The target is a DUF1805 domain-containing protein from unclassified Candidatus Omnitrophota.

Target sequence: MFVYRRIKVGEKELDAFRIKLASKSLIVIVGNKGYIMCGYLDMAVADKFKDVAVRVSGVDTISQVLRAKVESCSKNAHRLGIYKGQPITEVIEIIG

Starting minibinder sequence: QPVFFTPSGKVVRRPPAAVRRLPTEPDGTRYWALNARDPKTGRRFALLLEVDGRELRAYPFRNLDEYFAERARTGRPPPARRRIQ

A model of the two together, with the target as the first chain:
């Protein structure tokens, strides 16, 4: 099943997508300054093109991403103060 | 890498980055393109995401000519679910 939602955290509104693949879901949340993606995120590509990119792991729903913590992030995400272990709700305040 | 055109003539191509917002169609249909990598197999793939109101469709880039031709003929997008697996 494919899910699209506008999500709101504080004053920030973002587009959230869940795409069911064969064994796992591809989940991505897109803000104005960057994005959060599950384990399908190609971090090397994100760094090459200087994206603000944040990876989470162990998630299958958009709600689970919102309760998750940063697993890793791109160099440009780190420059914005994003760090491993940071709650995703804080990340959304930065990239929203 | 192939280049496709939306019904309104806007360019769609596989992006160089993991996620990109594409131009919105005059009828309000919104597009994003993404590149992804399967963490188990390392296989890379790319999807076009289409939002029409609240309905989400996802298409592999290799099938975009088929998708846009069917949409032009019928006025309705084809079901997307089978084409990404």
């Amino acid at each position: 099943m494919f899910v699209y939602r506008r999500i709101k955290v504080g004053e920030k509104e973002l587009d959230a997508f869940r795409i069911k693949l064969a064994s796992k879901s591809l989940i991505v949340i897109v803000g104005n300054k960057g994005y959060i993606m599950c384990g399908y995120l190609d971090m090397a590509v994100a760094d090459k093109f200087k994206d603000v990119a944040v990876r989470v792991s162990g998630v299958d729903t958009i709600s689970q991403v919102l309760r998750a913590k940063v697993e890793s992030c791109s160099k440009n995400a780190h420059r914005l103060g994003i760090y491993k272990g940071q709650p995703i709700t804080e990340v959304i305040e930065i990239i929203g | 890498q192939p280049v496709f055109f939306t019904p309104s003539g806007k360019v769609v191509r596989r992006p160089p980055a993991a996620v990109r917002r594409l131009p919105t169609e005059p009828d309000g249909t919104r597009y994003w393109a993404l590149n992804a990598r399967d963490p188990k197999t390392g296989r890379r793939f790319a999807l076009l995401l289409e939002v029409d109101g609240r309905e989400l469709r996802a298409y592999p880039f290799r099938n975009l000519d088929e998708y846009f031709a069917e949409r032009a003929r019928t006025g309705r997008p084809p079901p997307a679910r089978r084409r990404i697996q």

Every structure and every effect on binding described here is a computed prediction, not a measurement.

## Candidate 1: R44→Y

Binder R44, on strand 5, forms a salt bridge with target D42. Predicted affinity after R44→Y is about the same as for the starting design, which remains the reference for comparison. The tyrosine hydrogen-bonds to D42 and lies against both it and target V45. These contacts probably make up for the lost charge pair.

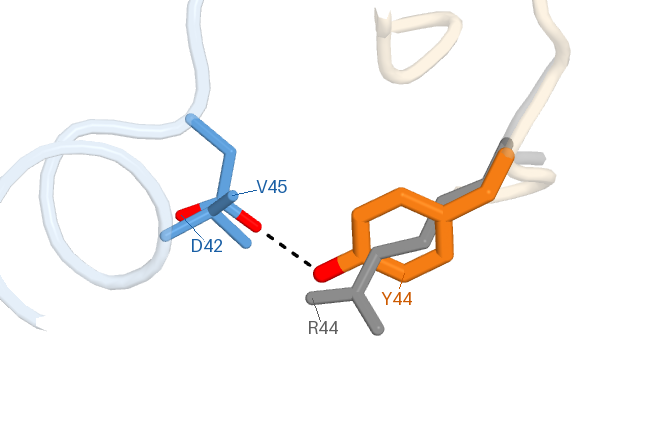
R44→Y beside target D42 and V45, with the old side chain gray, the new one orange and target residues blue. The close-ups each come from a single predicted structure, whose polar contacts are dashed; the text goes by what most predictions agree on, which may be fewer bonds.

## Candidate 2: D38→N

On binder strand 4, D38 rests against target Y40. D38→N is expected to leave binding essentially as is, and the mutation is not kept. Asparagine has nearly the shape of aspartate and makes the same contact, which suggests that the negative charge contributes little here.

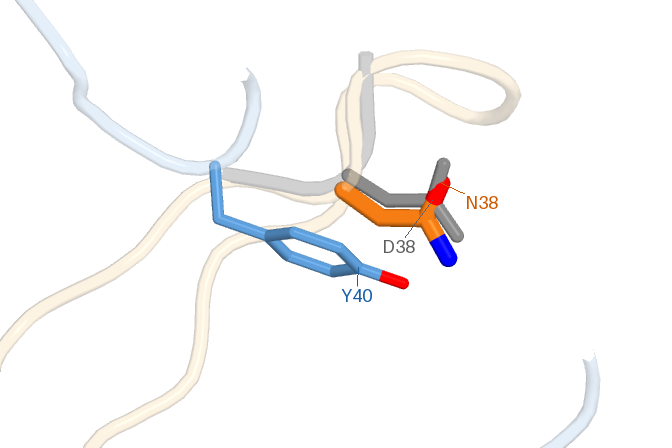
D38→N next to target Y40.

## Candidate 3: L49→E

L49, on binder strand 5, contacts target F17 and I19. When it is changed to glutamate, the predicted outcome for binding is a steep decline, and the reference stands. The candidate cannot be placed on the target with confidence, so its contacts are unknown. A likely cause is the cost of taking a carboxylate out of water and setting it against hydrophobic side chains.

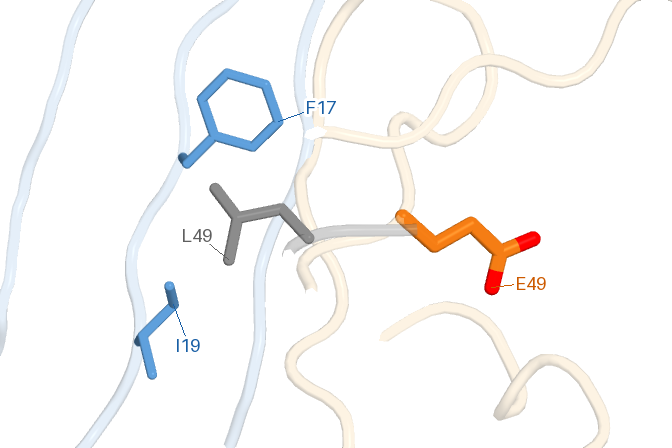
L49→E overlaid on the reference pose, with target F17 and I19.

## Candidate 4: A36→R

Binder A36, on strand 4, sits against target Y40. In terms of predicted binding, A36→R makes the binder far inferior to the reference, and it is discarded. No reliable arrangement of the complex emerges. Arginine may be too long for the space, or its charge may be unwelcome near target L26 and M37.

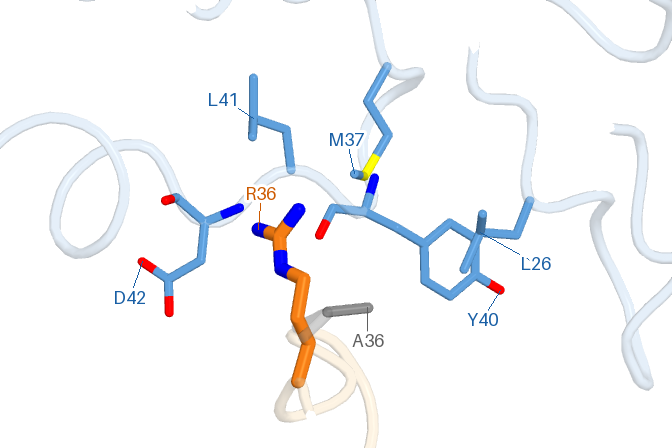
A36→R overlaid on the reference pose, with target L26, M37, Y40, L41 and D42.

## Candidate 5: K40→E

K40 lies in a binder loop and has no consistent contact with the target. The thing to know about K40→E is that it strengthens the modelled interaction. The glutamate forms a salt bridge with target K24, while binder A18 trades target Y35 for F49. Reversing the charge plausibly turns a repulsion between lysines into an attraction, so even a residue without contacts can be worth changing. This candidate becomes the reference.

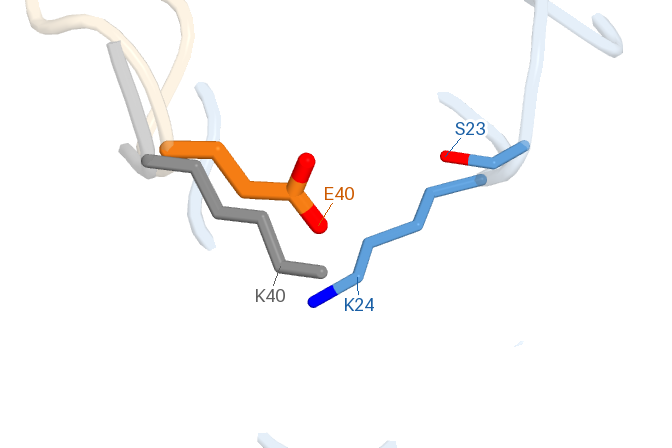
K40→E near target S23 and K24.

## Candidate 6: L56→W

From binder strand 6, L56 reaches target F2, V3, Y4, F17 and I19. Computed affinity after L56→W is reduced, so leucine stays. Tryptophan holds on to F2 and Y4 but loses V3, F17 and I19, although binder I84 now touches I19. The broad, rigid ring seems unable to settle among these strand residues as the branched leucine does.

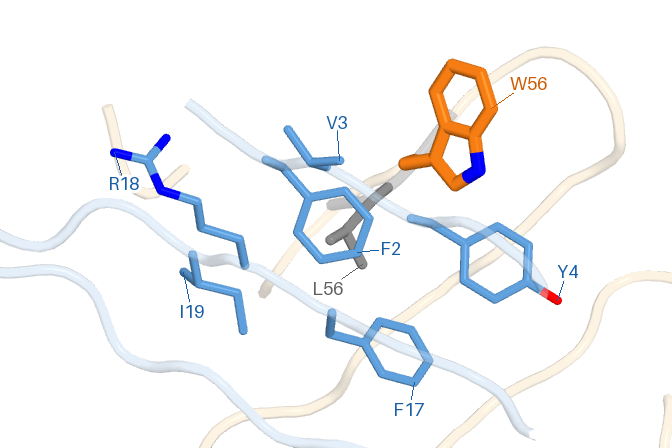
L56→W among target F2, V3, Y4, F17, R18 and I19.

## Candidate 7: L49→E

Binder L49 still lies against target F17 and I19 in the reference carrying K40→E. In this background, L49→E is expected to weaken binding severely, and it is rejected. Once more there is no trustworthy model of the complex. The repeat supports the inference that this patch needs a nonpolar partner, a need that a salt bridge elsewhere does not remove.

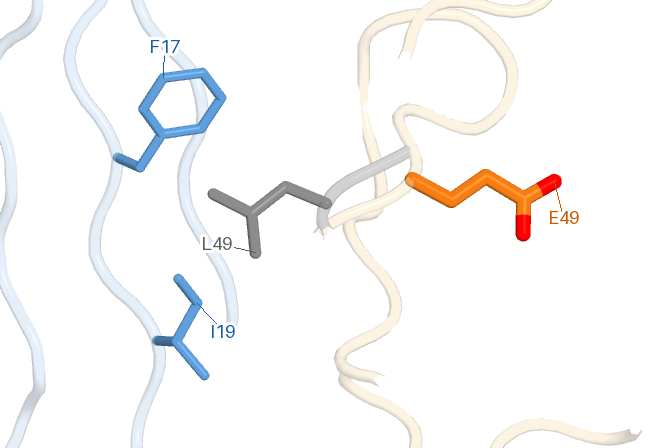
L49→E superimposed on the reference pose beside target F17 and I19.

## Candidate 8: R44→F

Binder R44 pairs with target D42 in the reference. With the change R44→F, the computed outcome is a decline in binding, and arginine is retained. Phenylalanine touches target D42 and V45, as tyrosine does in candidate 1, but has no hydroxyl to donate a hydrogen bond. Although the backgrounds differ, the comparison suggests that D42 needs a polar partner, whether charged or neutral.

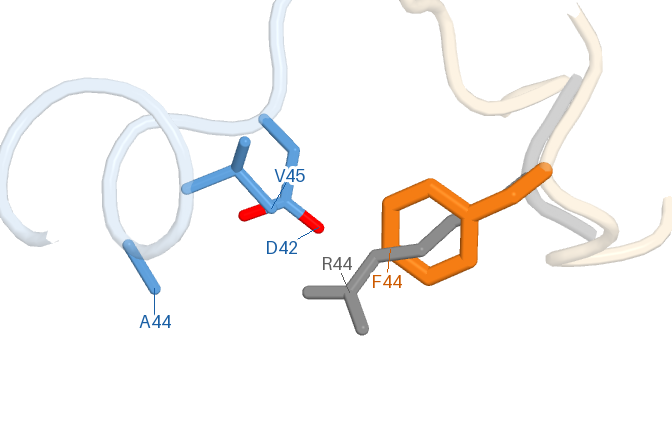
R44→F with target D42, A44 and V45.

## Candidate 9: R37→Y

R37, on binder strand 4, makes a backbone-to-backbone hydrogen bond with target Y40 and leans on target D42. R37→Y is predicted to make the binder inferior to the reference and is dropped. Tyrosine preserves both contacts, so they do not explain the result. Elsewhere, binder A18 loses its hydrogen bond to target D51 as binder R20 gains a salt bridge to that residue. Removing a positive charge near D42 may contribute to the decline.

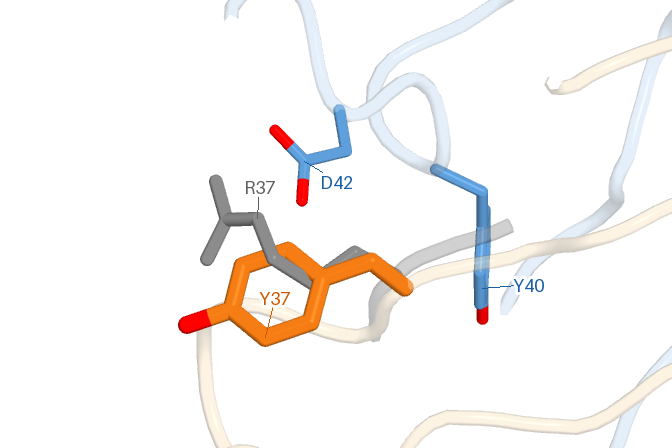
R37→Y alongside target Y40 and D42.

## Candidate 10: P39→L

The binder's loop residue P39 fits against target G39 and Y40. The point to note about P39→L is that it weakens the predicted interaction, so the reference is unchanged. Leucine touches G39 but no longer Y40. Proline's compact ring probably suits the tyrosine better, and its restricted backbone may also steady the loop.

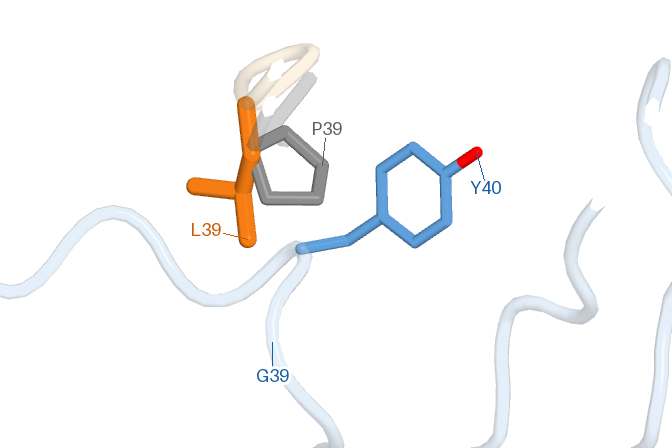
P39→L beside target G39 and Y40.

## Candidate 11: F45→L

On binder strand 5, F45 spans target L26 and Y40. Modelled affinity after F45→L is greatly reduced, and phenylalanine stays. Leucine keeps Y40 but loses L26. Among other shifts, the salt bridge from binder R44 to target D42 and the hydrogen bond from binder A18 to target D51 disappear. Hydrophobicity alone is apparently insufficient, and the ring's reach may help seat the wider interface.

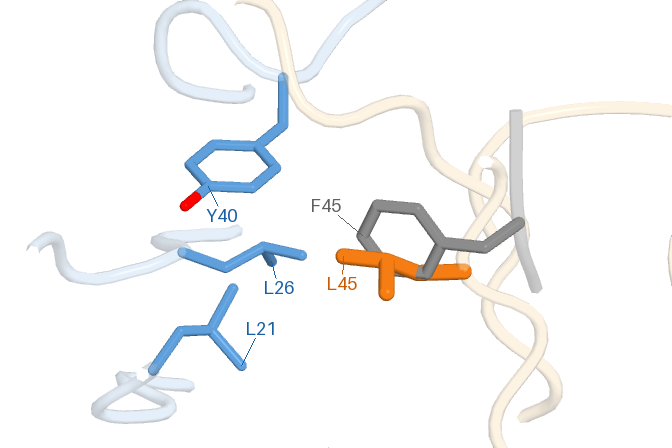
F45→L with target L21, L26 and Y40.

## Candidate 12: L56→Y

Binder L56 nestles among target F2, V3, Y4, F17 and I19. L56→Y is expected to weaken binding and is not carried forward. Tyrosine retains only F2 and Y4, just as tryptophan does. When different aromatic residues shed the same contacts, the likely lesson is that the site prefers leucine's shape to extra bulk.

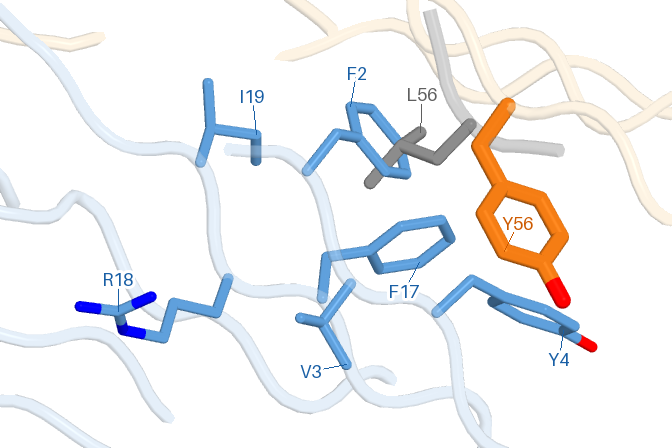
L56→Y among target F2, V3, Y4, F17, R18 and I19.

## Candidate 13: A36→L

In the current reference, binder A36 only grazes target L26, Y40 and D42. The mutation A36→L is made, and the predicted outcome for binding is an improvement. Leucine reaches target L26 and M37, apparently filling a hydrophobic space that alanine leaves open and that charged arginine does not suit.

The neighbours adjust as well. Binder D38 gains a hydrogen bond to target S23, binder L34 leaves target L26, and binder E40 exchanges its salt bridge to target K24 for contact with S23. This candidate, carrying K40→E + A36→L, becomes the reference.

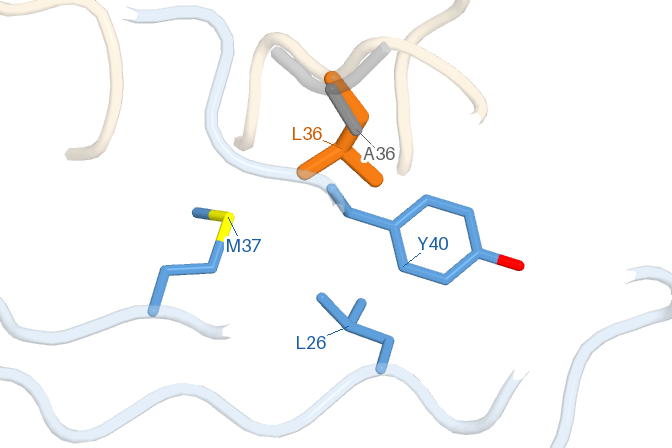
A36→L with target L26, M37 and Y40.

## Candidate 14: P16→L

P16, in a binder loop, just brushes F49 on a target helix. In terms of computed binding, P16→L leaves the binder roughly on par with the reference, and it is not adopted. Leucine makes fuller contact with F49, but binder R30 loses its salt bridge to target D15 and binder F45 loses touch with target L21. The gains and losses may cancel.

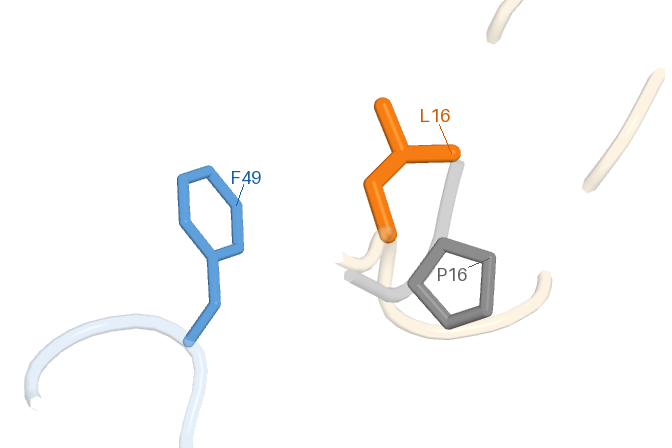
P16→L next to target F49.

## Candidate 15: E40→A

The binder's loop residue E40 now rests on target S23. The thing to know about E40→A is that it leaves the predicted interaction much as it is, so the reference keeps glutamate. Alanine scarcely reaches S23. With the salt bridge to target K24 already gone, there seems little left to lose. The earlier benefit of K40→E may also have come partly from removing lysine.

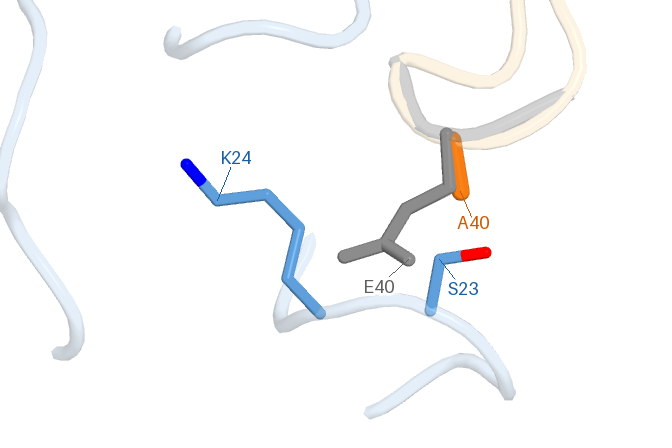
E40→A near target S23 and K24.

## Candidate 16: D38→Y

Binder D38 hydrogen-bonds to target S23 and lies against target Y40. Predicted affinity after D38→Y is reduced, and aspartate is retained. Tyrosine still meets Y40, but the hydrogen bond is lost, as is the contact between binder E40 and S23. Together with the earlier tolerance of asparagine, this points to a preference for a small polar side chain.

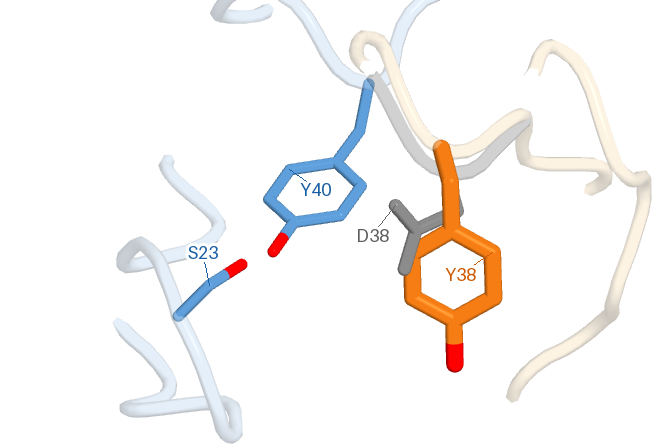
D38→Y beside target S23 and Y40.

## Candidate 17: R30→F

R30, on binder strand 4, hydrogen-bonds to target Y4 and forms a salt bridge with target D15. R30→F is expected to weaken binding greatly and is rejected. Phenylalanine lies against Y4 but can supply neither polar interaction. Binder D38 also loses target S23 and Y40, and binder E40 loses S23, while some new packing appears elsewhere. Arginine therefore probably helps hold the strand in position on the target.

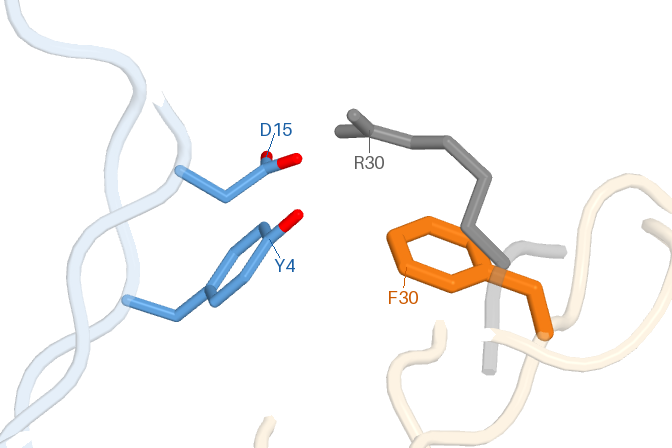
R30→F with target Y4 and D15.

## What the predictions favor

The best design overall is candidate 13, K40→E + A36→L. It is predicted to bind better than the starting design, and its interface is modelled with confidence.

Final sequence: QPVFFTPSGKVVRRPPAAVRRLPTEPDGTRYWALNLRDPETGRRFALLLEVDGRELRAYPFRNLDEYFAERARTGRPPPARRRIQ

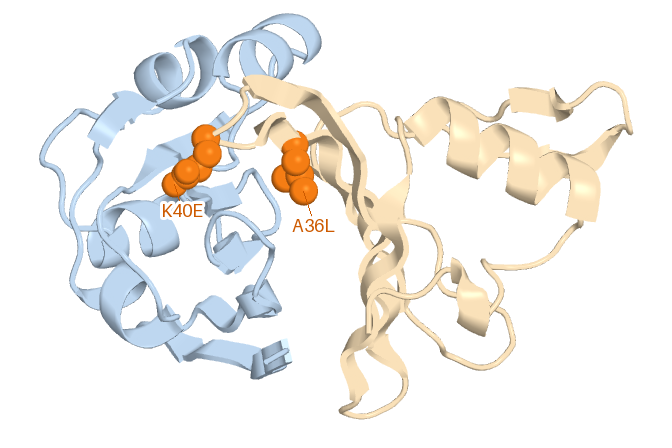
The whole final complex, with the target pale blue, the binder pale orange and the side chains changed by K40→E + A36→L as orange spheres.

The predictions favor nonpolar side chains matched in shape to the target's hydrophobic patches. On the binder, these are L36 against target L26 and M37, L49 against target F17 and I19, and L56 across target F2, V3, Y4, F17 and I19. Around target Y40, binder F45 and P39 are each preferred to leucine.

They also favor keeping the polar partners. Binder R30 serves target Y4 and D15, and a small polar residue at binder position 38 suits target S23 and Y40. Near target D42, arginine is preferred to tyrosine at binder position 37, while position 44 accepts either, probably because both can donate a hydrogen bond. Binder position 16 tolerates proline or leucine. Position 40, near target K24, does better with glutamate than lysine and accepts alanine once L36 is present.

The binder changes to avoid, on these predictions, are glutamate at 49, arginine at 36, the loss of the ring at 45 and the loss of arginine's polar contacts at 30. Less costly but still unfavorable are large aromatics at 38 and 56, and a ring at 44 that offers target D42 no hydrogen bond.